Target, the THAP4-like heme-binding beta-barrel domain-containing protein of Lampyrinae (possibly one domain of it): MAELTAKQILEPLEWLIGKWKSITAKGHYPTIPSFNYREEMEFQFNSFQPILNYSAKTWNALDGKPMHYERGFLRINPATCNAAFMVSHNRGLVSLEVGTVGSNRLQLSSVCVASMPFVKQPNAVGISRSYVLCPETEKLKVVVCLATTNTPLTEHLNVEYQRDPTELSDKKCV

Starting binder, a nanobody (VHH) of 114 residues: QVQLQESGGGLVQAGGSLRLSCAASGSISSASKVGWYRQAPGKQREFVAISVGLLTKYAGSVKGRFTISRDNAKNTVYLQMNSLEPEDTAVYYCNVVKWSTDYWGQGTQVTVSA

Co-folded model of the target and the binder:
């Protein structure tokens, strides 16, 4: 049997590759006031490995201050379209998430969540993520649900993205 | 890998129109960045148009006259060129960026006569 290339392995996730800029990004949760933010998110192909590199940066919409960074790695079994996502958050949260890839869809739920010492209570204990690309508008909708030690899995973040206009680089030296 | 072949070039009088096509040997998706570049004799290759997803960008000299489009089902990229001017005379190259790799076509000659 011929071994699949990294591109062939990652093909079901091709629609997610690139830089994404939030159009709207809203946070809410039963225990905190609602808030608006801005986000820049990227899924990047690593030419040596069948893994997408993930990063996301957020800023408060009102004052522009940096809020959060996430970094991670997204993998897929192309035979089953099962996905695995590991994510670290600069505020001291890490997760291992599993789920499935469909046509323009990715659904993930945590199988493990851990907190660093010294993080603000209550600790996160569960995360789910839903990614849906609308092919007609090229808008990506993401919903993140969060469970903590005192709150069941509840919607926390609702983000709509467009592709980042900085992807339109016109500088090509030949 | 992806091979690109341009077609649709030729000789046209000023004020005329041409539609360039670029056939790709591999799949093109909305994540692929597609573009057109041109090179006049004795000059460096210059940007004409690029697109990723539904986003587009044009060189100032062609904005409003040229339109980039694609048909991903046919693995084909197009450049509709209207109101052509003699200064548009050049070899036009198709570019596709897929999986962080640039692919280039062989070029098609467009000649605009006064």
């Amino acid at each position: 049997m011929a071994e699949l290339t990294a591109k062939q392995i990652l093909e079901p996730l091709e629609w997610l590759i690139g830089k994404w800029k939030s159009i709207t990004a809203k946070g809410h949760y039963p225990t905190i006031p609602s808030f608006n933010y801005r986000e820049e998110m990227e899924f990047q192909f690593n030419s040596f490995q069948p893994i997408l590199n993930y990063s996301a940066k957020t800023w408060n919409a009102l004052d522009g201050k940096p809020m959060h960074y996430e970094r991670g790695f997204l993998r897929i079994n192309p035979a089953t379209c099962n996905a695995a996502f590991m994510v670290s958050h600069n505020r001291g949260l890490v997760s291992l998430e599993v789920g499935t890839v469909g046509s323009n869809r990715l659904q993930l739920s945590s199988v493990c969540v851990a907190s660093m010492p010294f993080v603000k209570q209550p600790n996160a204990v569960g995360i789910s993520r839903s990614y849906v690309l609308c092919p007609e508008t090229e808008k990506l909708k993401v919903v993140v649900c969060l469970a903590t030690t005192n709150t069941p899995l509840t919607e926390h973040l609702n983000v709509e993205y467009q592709r980042d206009p900085t992807e339109l680089s016109d500088k090509k030296c030949v | 890998q992806v091979q690109l072949q341009e077609s649709g070039g030729g000789l046209v009088q000023a004020g005329g129109s041409l539609r360039l096509s670029c056939a790709a040997s591999g799949s093109i998706s909305s994540a692929s960045k597609v573009g057109w570049y041109r090179q006049a004799p004795g000059k460096q290759r210059e940007f004409v148009a690029i697109s990723v997803g539904l986003l587009t960008k044009y060189a100032g000299s062609v904005k409003g006259r040229f339109t980039i489009s694609r048909d991903n089902a046919k693995n084909t990229v197009y450049l509709q060129m209207n109101s052509l001017e003699p200064e548009d005379t050049a070899v036009y190259y198709c570019n596709v960026v897929k999986w962080s790799t640039d692919y280039w076509g062989q070029g098609t000659q467009v000649t605009v006569s006064a």

The target site combines a helical stretch from Lys7 to Trp15, nearby Ile17 and Phe45, the segment from Leu133 to Glu138, and the C-terminal region from Arg163 to Val174. Numbering is sequential along each chain and follows no antibody scheme. All structures and outcomes come from computation, not from experiment.

## Trial 1

Val52Leu+Leu54Thr alters CDR2, where Val52 packs on target Leu168 and Leu54 on target Thr137 and Glu138. The predicted hold on the target is tighter, and this variant becomes the running best.

Leu52 now lies against target Arg163 and Glu167, while Thr54 retains Glu138. The longer leucine may cover the aliphatic stems of those charged residues, and threonine may suit an acidic neighbour, but the two effects cannot be separated.

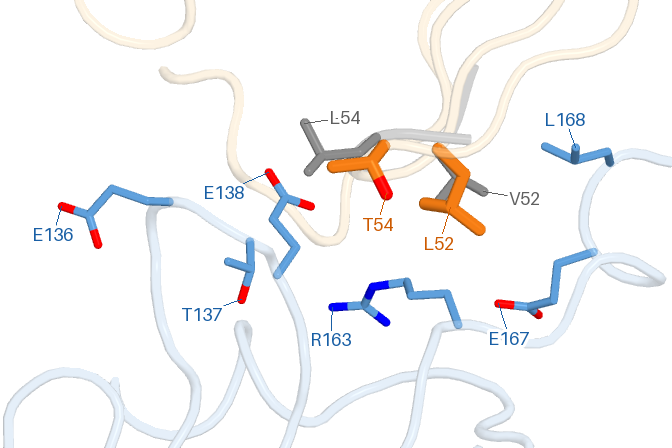
Val52Leu+Leu54Thr near target Glu138, Arg163, Glu167 and Leu168, with old side chains gray, new ones orange and target residues blue. These views use one predicted model apiece and draw its polar contacts as dashes; some don't hold up in repeat predictions, and the text doesn't count them.

## Trial 2

Gly53Asn+Tyr103Phe replaces a CDR2 glycine that grazes target Glu138 and a CDR3 tyrosine with no lasting target contact. The variant is predicted to be strongly affinity-lowering.

Asn53 hydrogen-bonds to the backbone of target Glu138 and packs on Arg163, while Phe103 stays unengaged. However, binder Asp102 loses its salt bridge to target Lys171, and binder Lys33 approaches the like-charged target Lys172. These shifts may outweigh the new bond.

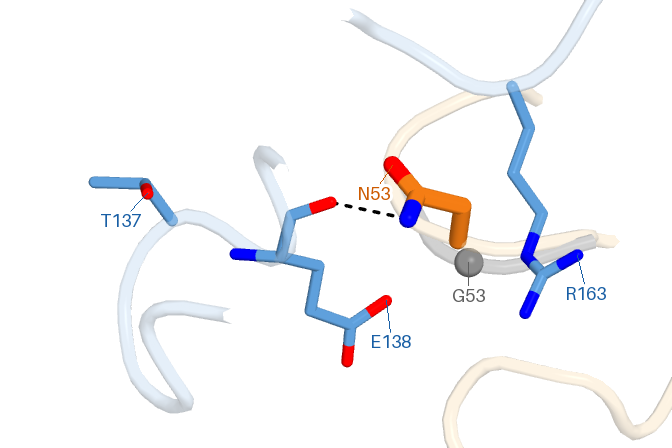
Gly53Asn beside target Thr137, Glu138 and Arg163.

## Trial 3

Ser30Asn+Lys33Tyr alters CDR1, where the Ser30 backbone hydrogen-bonds to target Arg163 and Lys33 bonds to the backbone of target Ser169. Given these mutations, the binder is expected to bind much less well.

No reliable complex is obtained, so new contacts cannot be assigned. Losing a flexible, positive side chain near the target's acidic Glu167 and Asp170 is one possible cause.

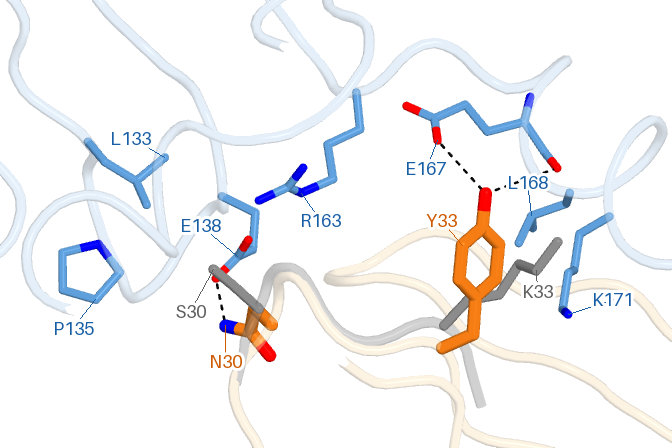
Ser30Asn+Lys33Tyr with target Glu138, Arg163, Glu167 and Leu168.

## Trial 4

Ala31Leu+Trp99Asp changes Ala31, which rests on target Glu14, and CDR3 Trp99, which lies against target Lys7, Leu10, Glu11, Glu14, Ile17 and Phe45. The modelled grip is far looser.

The binder's placement becomes uncertain. Aspartate would leave a hydrophobic patch uncovered and bring negative charge near two target glutamates, although the larger Leu31 may also contribute.

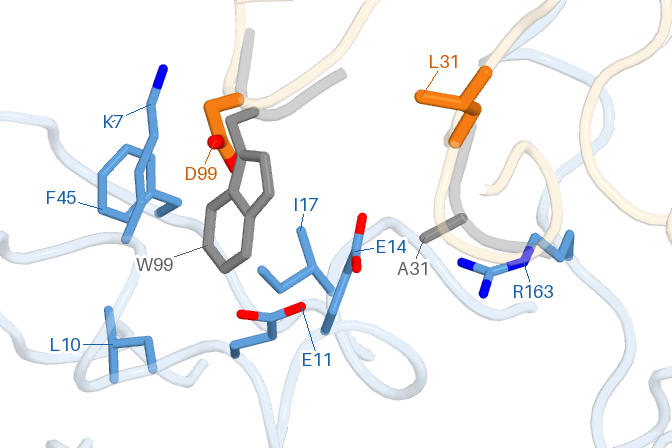
Ala31Leu+Trp99Asp laid onto the earlier design's pose, with target Leu10, Glu14, Ile17 and Phe45.

## Trial 5

Val97Ile+Trp99Phe alters CDR3, where Val97 brushes target Lys171 and Trp99 covers the patch around target Leu10, Ile17 and Phe45. The variant is predicted to be affinity-enhancing and becomes the running best.

Phe99 keeps the tryptophan's partners except Glu11, and Ile97 makes no persistent target contact. Binder Lys33 leaves target Ser169 for Glu167, while binder Phe47 and Asp102 settle against target Lys171 and Lys172, respectively. A smaller aromatic ring seems sufficient for the patch, though neither mutation is tested alone.

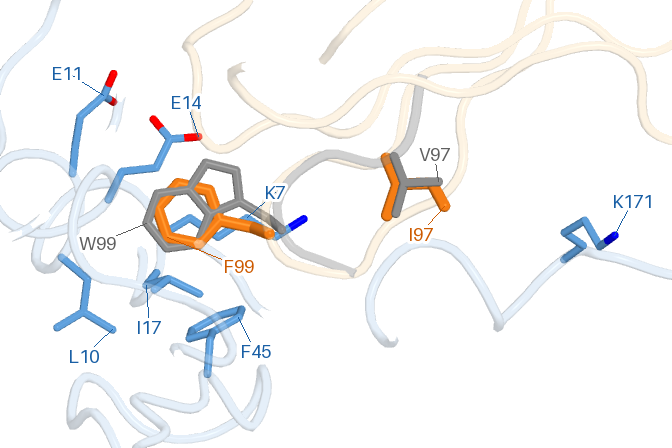
Val97Ile+Trp99Phe with target Lys7, Leu10, Ile17, Phe45 and Lys171.

## Trial 6

Ala31Pro+Lys33Arg replaces Ala31, which contacts target Glu14, and Lys33, which packs on target Glu167 and hydrogen-bonds to its backbone. With this pair, the binder is predicted to bind far worse.

Pro31 still touches Glu14, and Arg33 keeps the backbone bond but loses the packing. Binder Ser29 and Thr54 lose their contacts with target Glu14 and Glu138, despite gains elsewhere at target Leu168 and Lys7. Proline, which restricts the backbone and lacks an amide hydrogen, may distort CDR1.

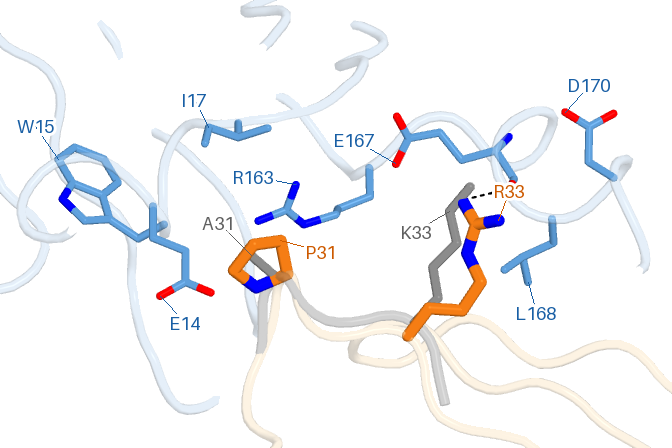
Ala31Pro+Lys33Arg near target Glu14, Trp15 and Glu167.

## Trial 7

Ser30Arg+Leu52Arg changes Ser30, which only skims target Glu138 and Arg163, and Leu52, which packs on target Arg163 and Glu167. The computed hold is much weaker.

Arg30 hydrogen-bonds to the backbone of target Pro135. Arg52 bonds to the backbone of target Ile17 and forms a salt bridge with Glu167, but also sits against Arg163. Repulsion between these arginines, and the cost of shielding charges from water, may cancel the polar gains.

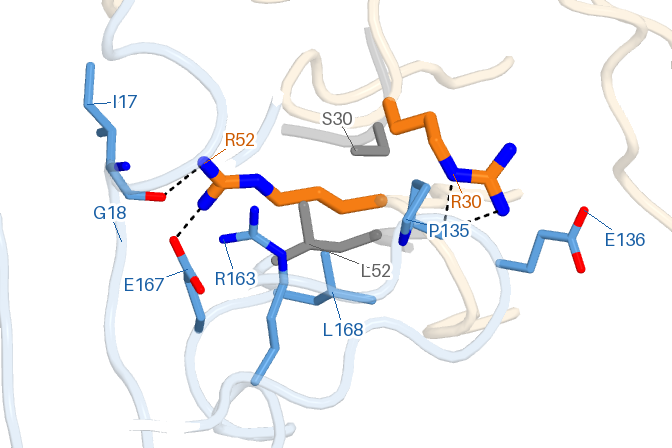
Ser30Arg+Leu52Arg with target Ile17, Pro135, Arg163 and Glu167.

## Trial 8

Ser30Trp+Gly53Arg replaces two small residues that lightly touch target Glu138, with Ser30 also near target Arg163. The variant is classed as sharply lowering predicted affinity.

No dependable binding arrangement emerges. There may be too little room for these side chains, and position 53 may need glycine's backbone freedom, which would also fit the Gly53Asn result.

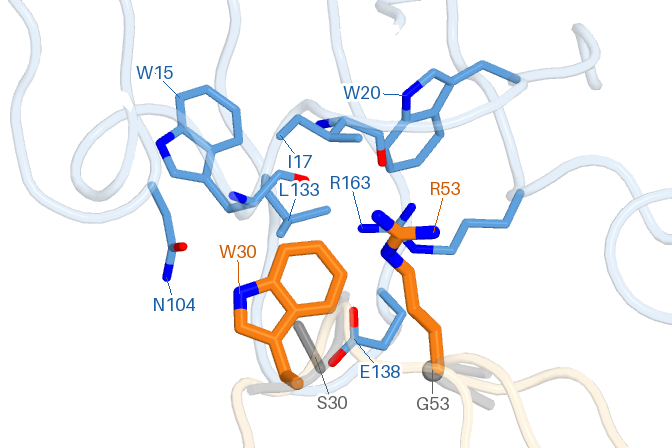
Ser30Trp+Gly53Arg laid onto the earlier design's pose, with target Trp15, Leu133, Glu138 and Arg163.

## Trial 9

Ala31Tyr+Thr54Asn changes residues that rest on target Glu14 and Glu138, respectively. If given both mutations, the binder is expected to bind worse.

Tyr31 adds packing on target Trp15 and Leu133 and a hydrogen bond to target Asn104, while Asn54 retains Glu138. Meanwhile, binder Phe47 and Leu55 lose target Lys171 and Pro165. The ring may gain its local contacts by shifting the rest of the binder.

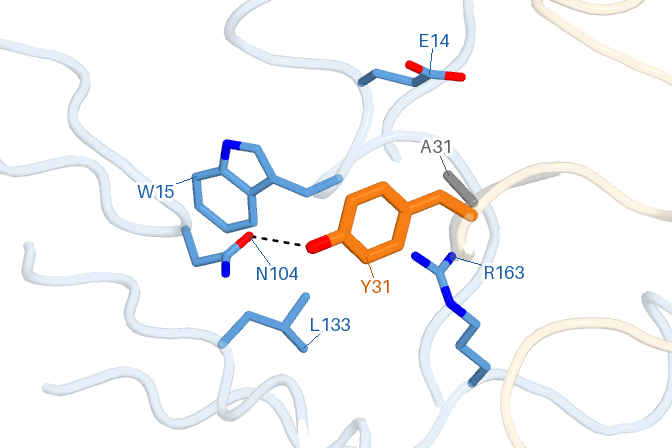
Ala31Tyr among target Glu14, Trp15, Asn104 and Leu133.

## Trial 10

Leu55Arg+Ser100Gly replaces CDR2 Leu55, which packs on target Arg163, Pro165 and Leu168, and CDR3 Ser100, which grazes target Phe45. The predicted grip loosens greatly.

Arg55 makes only glancing contact with the leucine's partners, and Gly100 has no steady contact. Binder Lys33 also returns from target Glu167 to Ser169. A charged side chain probably suits this largely nonpolar surface poorly, especially beside another arginine, though glycine could also make CDR3 more mobile.

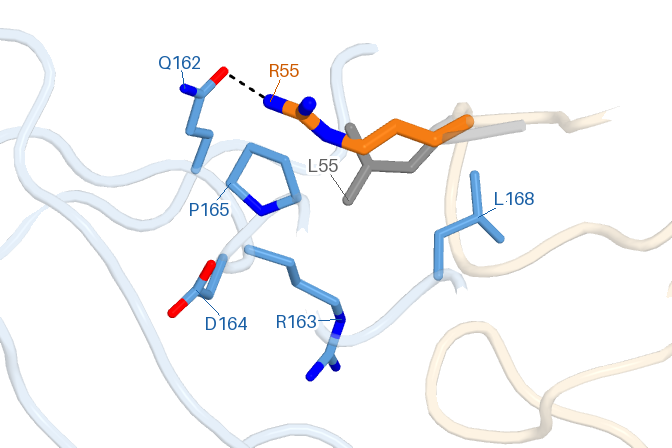
Leu55Arg beside target Arg163, Pro165 and Leu168.

## Trial 11

Ala31Tyr+Lys33Tyr changes the CDR1 residues that contact target Glu14 and Glu167, respectively. The variant is annotated as strongly affinity-lowering in the prediction.

The complex cannot be modelled with confidence. Tyr31 allows a defined complex in trial 9, whereas both variants containing Tyr33 lack one, which suggests that tyrosine fits position 33 badly.

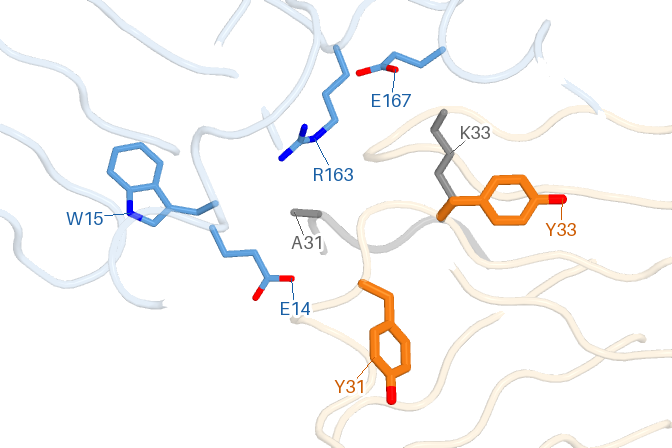
Ala31Tyr+Lys33Tyr laid onto the earlier design's pose, with target Glu14, Trp15, Arg163 and Glu167.

## Trial 12

Ser29Gln+Ser30Thr replaces Ser29, which hydrogen-bonds to target Glu14, and Ser30, which brushes target Glu138 and Arg163. Carrying these mutations, the binder is predicted to bind much worse.

Gln29 loses the bond and only grazes target Pro135, while Thr30 faintly touches target Trp15, Leu133 and Arg163. The longer and branched side chains may keep CDR1 from sitting closely against the helix.

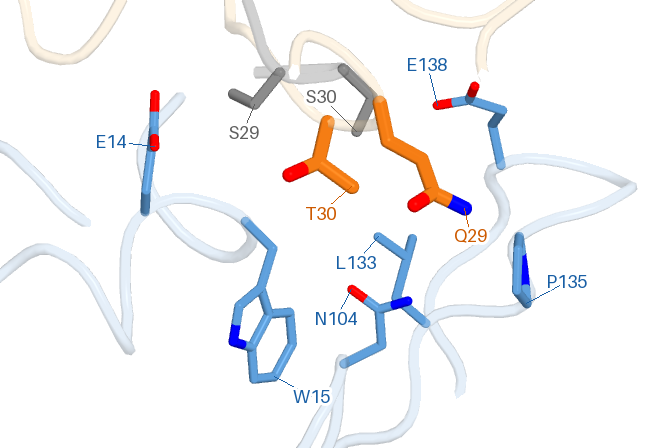
Ser29Gln+Ser30Thr with target Glu14, Trp15, Leu133 and Pro135.

## Trial 13

Ser30Ala+Ala31Tyr changes Ser30, in slight contact with target Glu138 and Arg163, and Ala31, which lies on target Glu14. The modelled hold is looser.

Ala30 has no stable target contact. Tyr31 packs on target Glu14 and Trp15 and again bonds to target Asn104, and binder Thr54 gains hydrogen bonds to target Glu138. As in trial 9, binder Phe47 and Leu55 lose target Lys171 and Pro165, which points to the shared tyrosine as a cause.

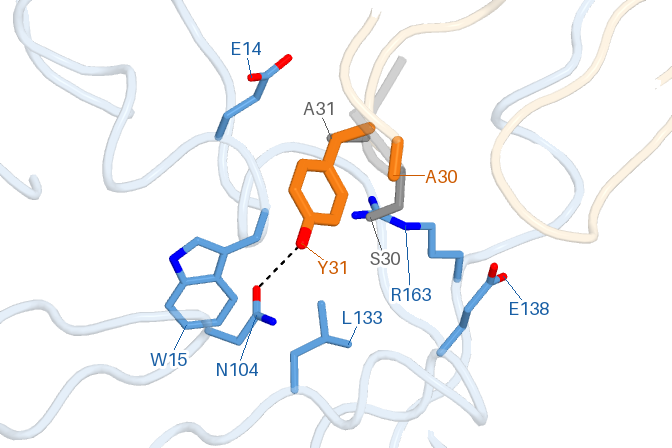
Ser30Ala+Ala31Tyr with target Glu14, Trp15, Asn104 and Glu138.

## Trial 14

Ser30Leu+Ser32Lys replaces two lightly engaged serines, Ser30 near target Glu138 and Arg163 and Ser32 near target Glu14. The variant is computed to be severely affinity-lowering.

No trustworthy placement is found. Although lysine could complement the nearby target glutamates, this part of CDR1 may not accommodate the added bulk.

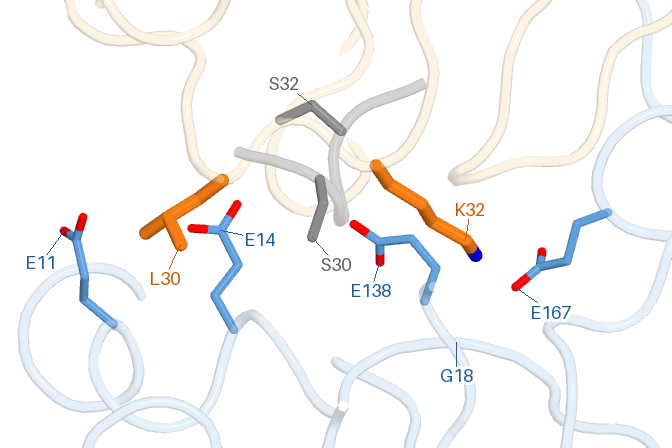
Ser30Leu+Ser32Lys laid onto the earlier design's pose, with target Glu11, Glu14, Glu138 and Glu167.

## Trial 15

Ser29Gly+Lys98His changes two partners of target Glu14: Ser29 hydrogen-bonds to it, and CDR3 Lys98 packs on it. With these mutations, the binder is expected to bind better, and the variant becomes the running best.

Gly29 hardly touches Glu14, and His98 maintains the packing. The backbones of binder Ser30 and Ala31 now hydrogen-bond to Glu14, and Ala31 reaches target Ile17. Glycine may let CDR1 turn its amides toward the carboxylate, more than replacing the serine bond, although histidine may share the credit.

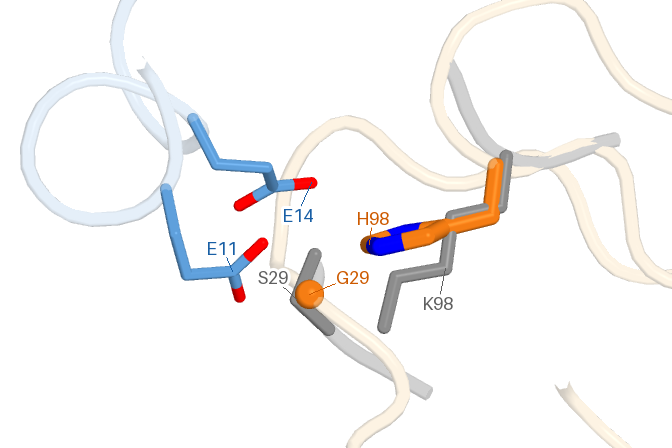
Ser29Gly+Lys98His beside target Glu11 and Glu14.

## Overall best design

The best design carries Ser29Gly+Val52Leu+Leu54Thr+Val97Ile+Lys98His+Trp99Phe. It is predicted to bind far better than the starting nanobody, with a confidently modelled interface.

Final sequence: QVQLQESGGGLVQAGGSLRLSCAASGSIGSASKVGWYRQAPGKQREFVAISLGTLTKYAGSVKGRFTISRDNAKNTVYLQMNSLEPEDTAVYYCNVIHFSTDYWGQGTQVTVSA

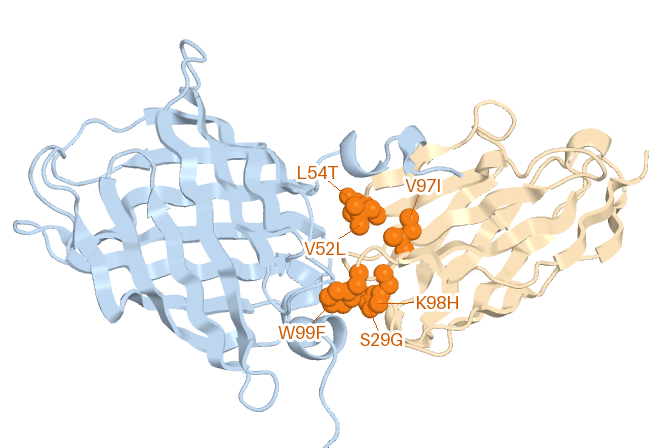
The final complex, with the target pale blue, the binder pale orange and the side chains that differ from the start as orange spheres.

## What the target favors

The predictions favor a compact CDR1, with glycine at 29 and a Ser30, Ala31 and Ser32 stretch whose backbone hydrogen-bonds to target Glu14. Binder Lys33 supplies a salt bridge to target Glu167. In CDR3, they favor an aromatic residue at 99 over target Leu10, Ile17 and Phe45, with His98 on target Glu14 and Thr101 bonding to target Lys7. In CDR2, they favor leucines at 52 and 55 against the surface formed by target Arg163, Pro165, Glu167 and Leu168, along with glycine at 53 and threonine at 54 beside target Glu138.

The predictions disfavor larger side chains at binder positions 29 to 32, tyrosine or arginine at 33, arginine at 52, 53 or 55, and aspartate at 99. Because every trial pairs two mutations, these individual preferences remain inferences. Overall, the models favor close backbone fit and nonpolar packing over local bonds gained at the expense of the wider interface.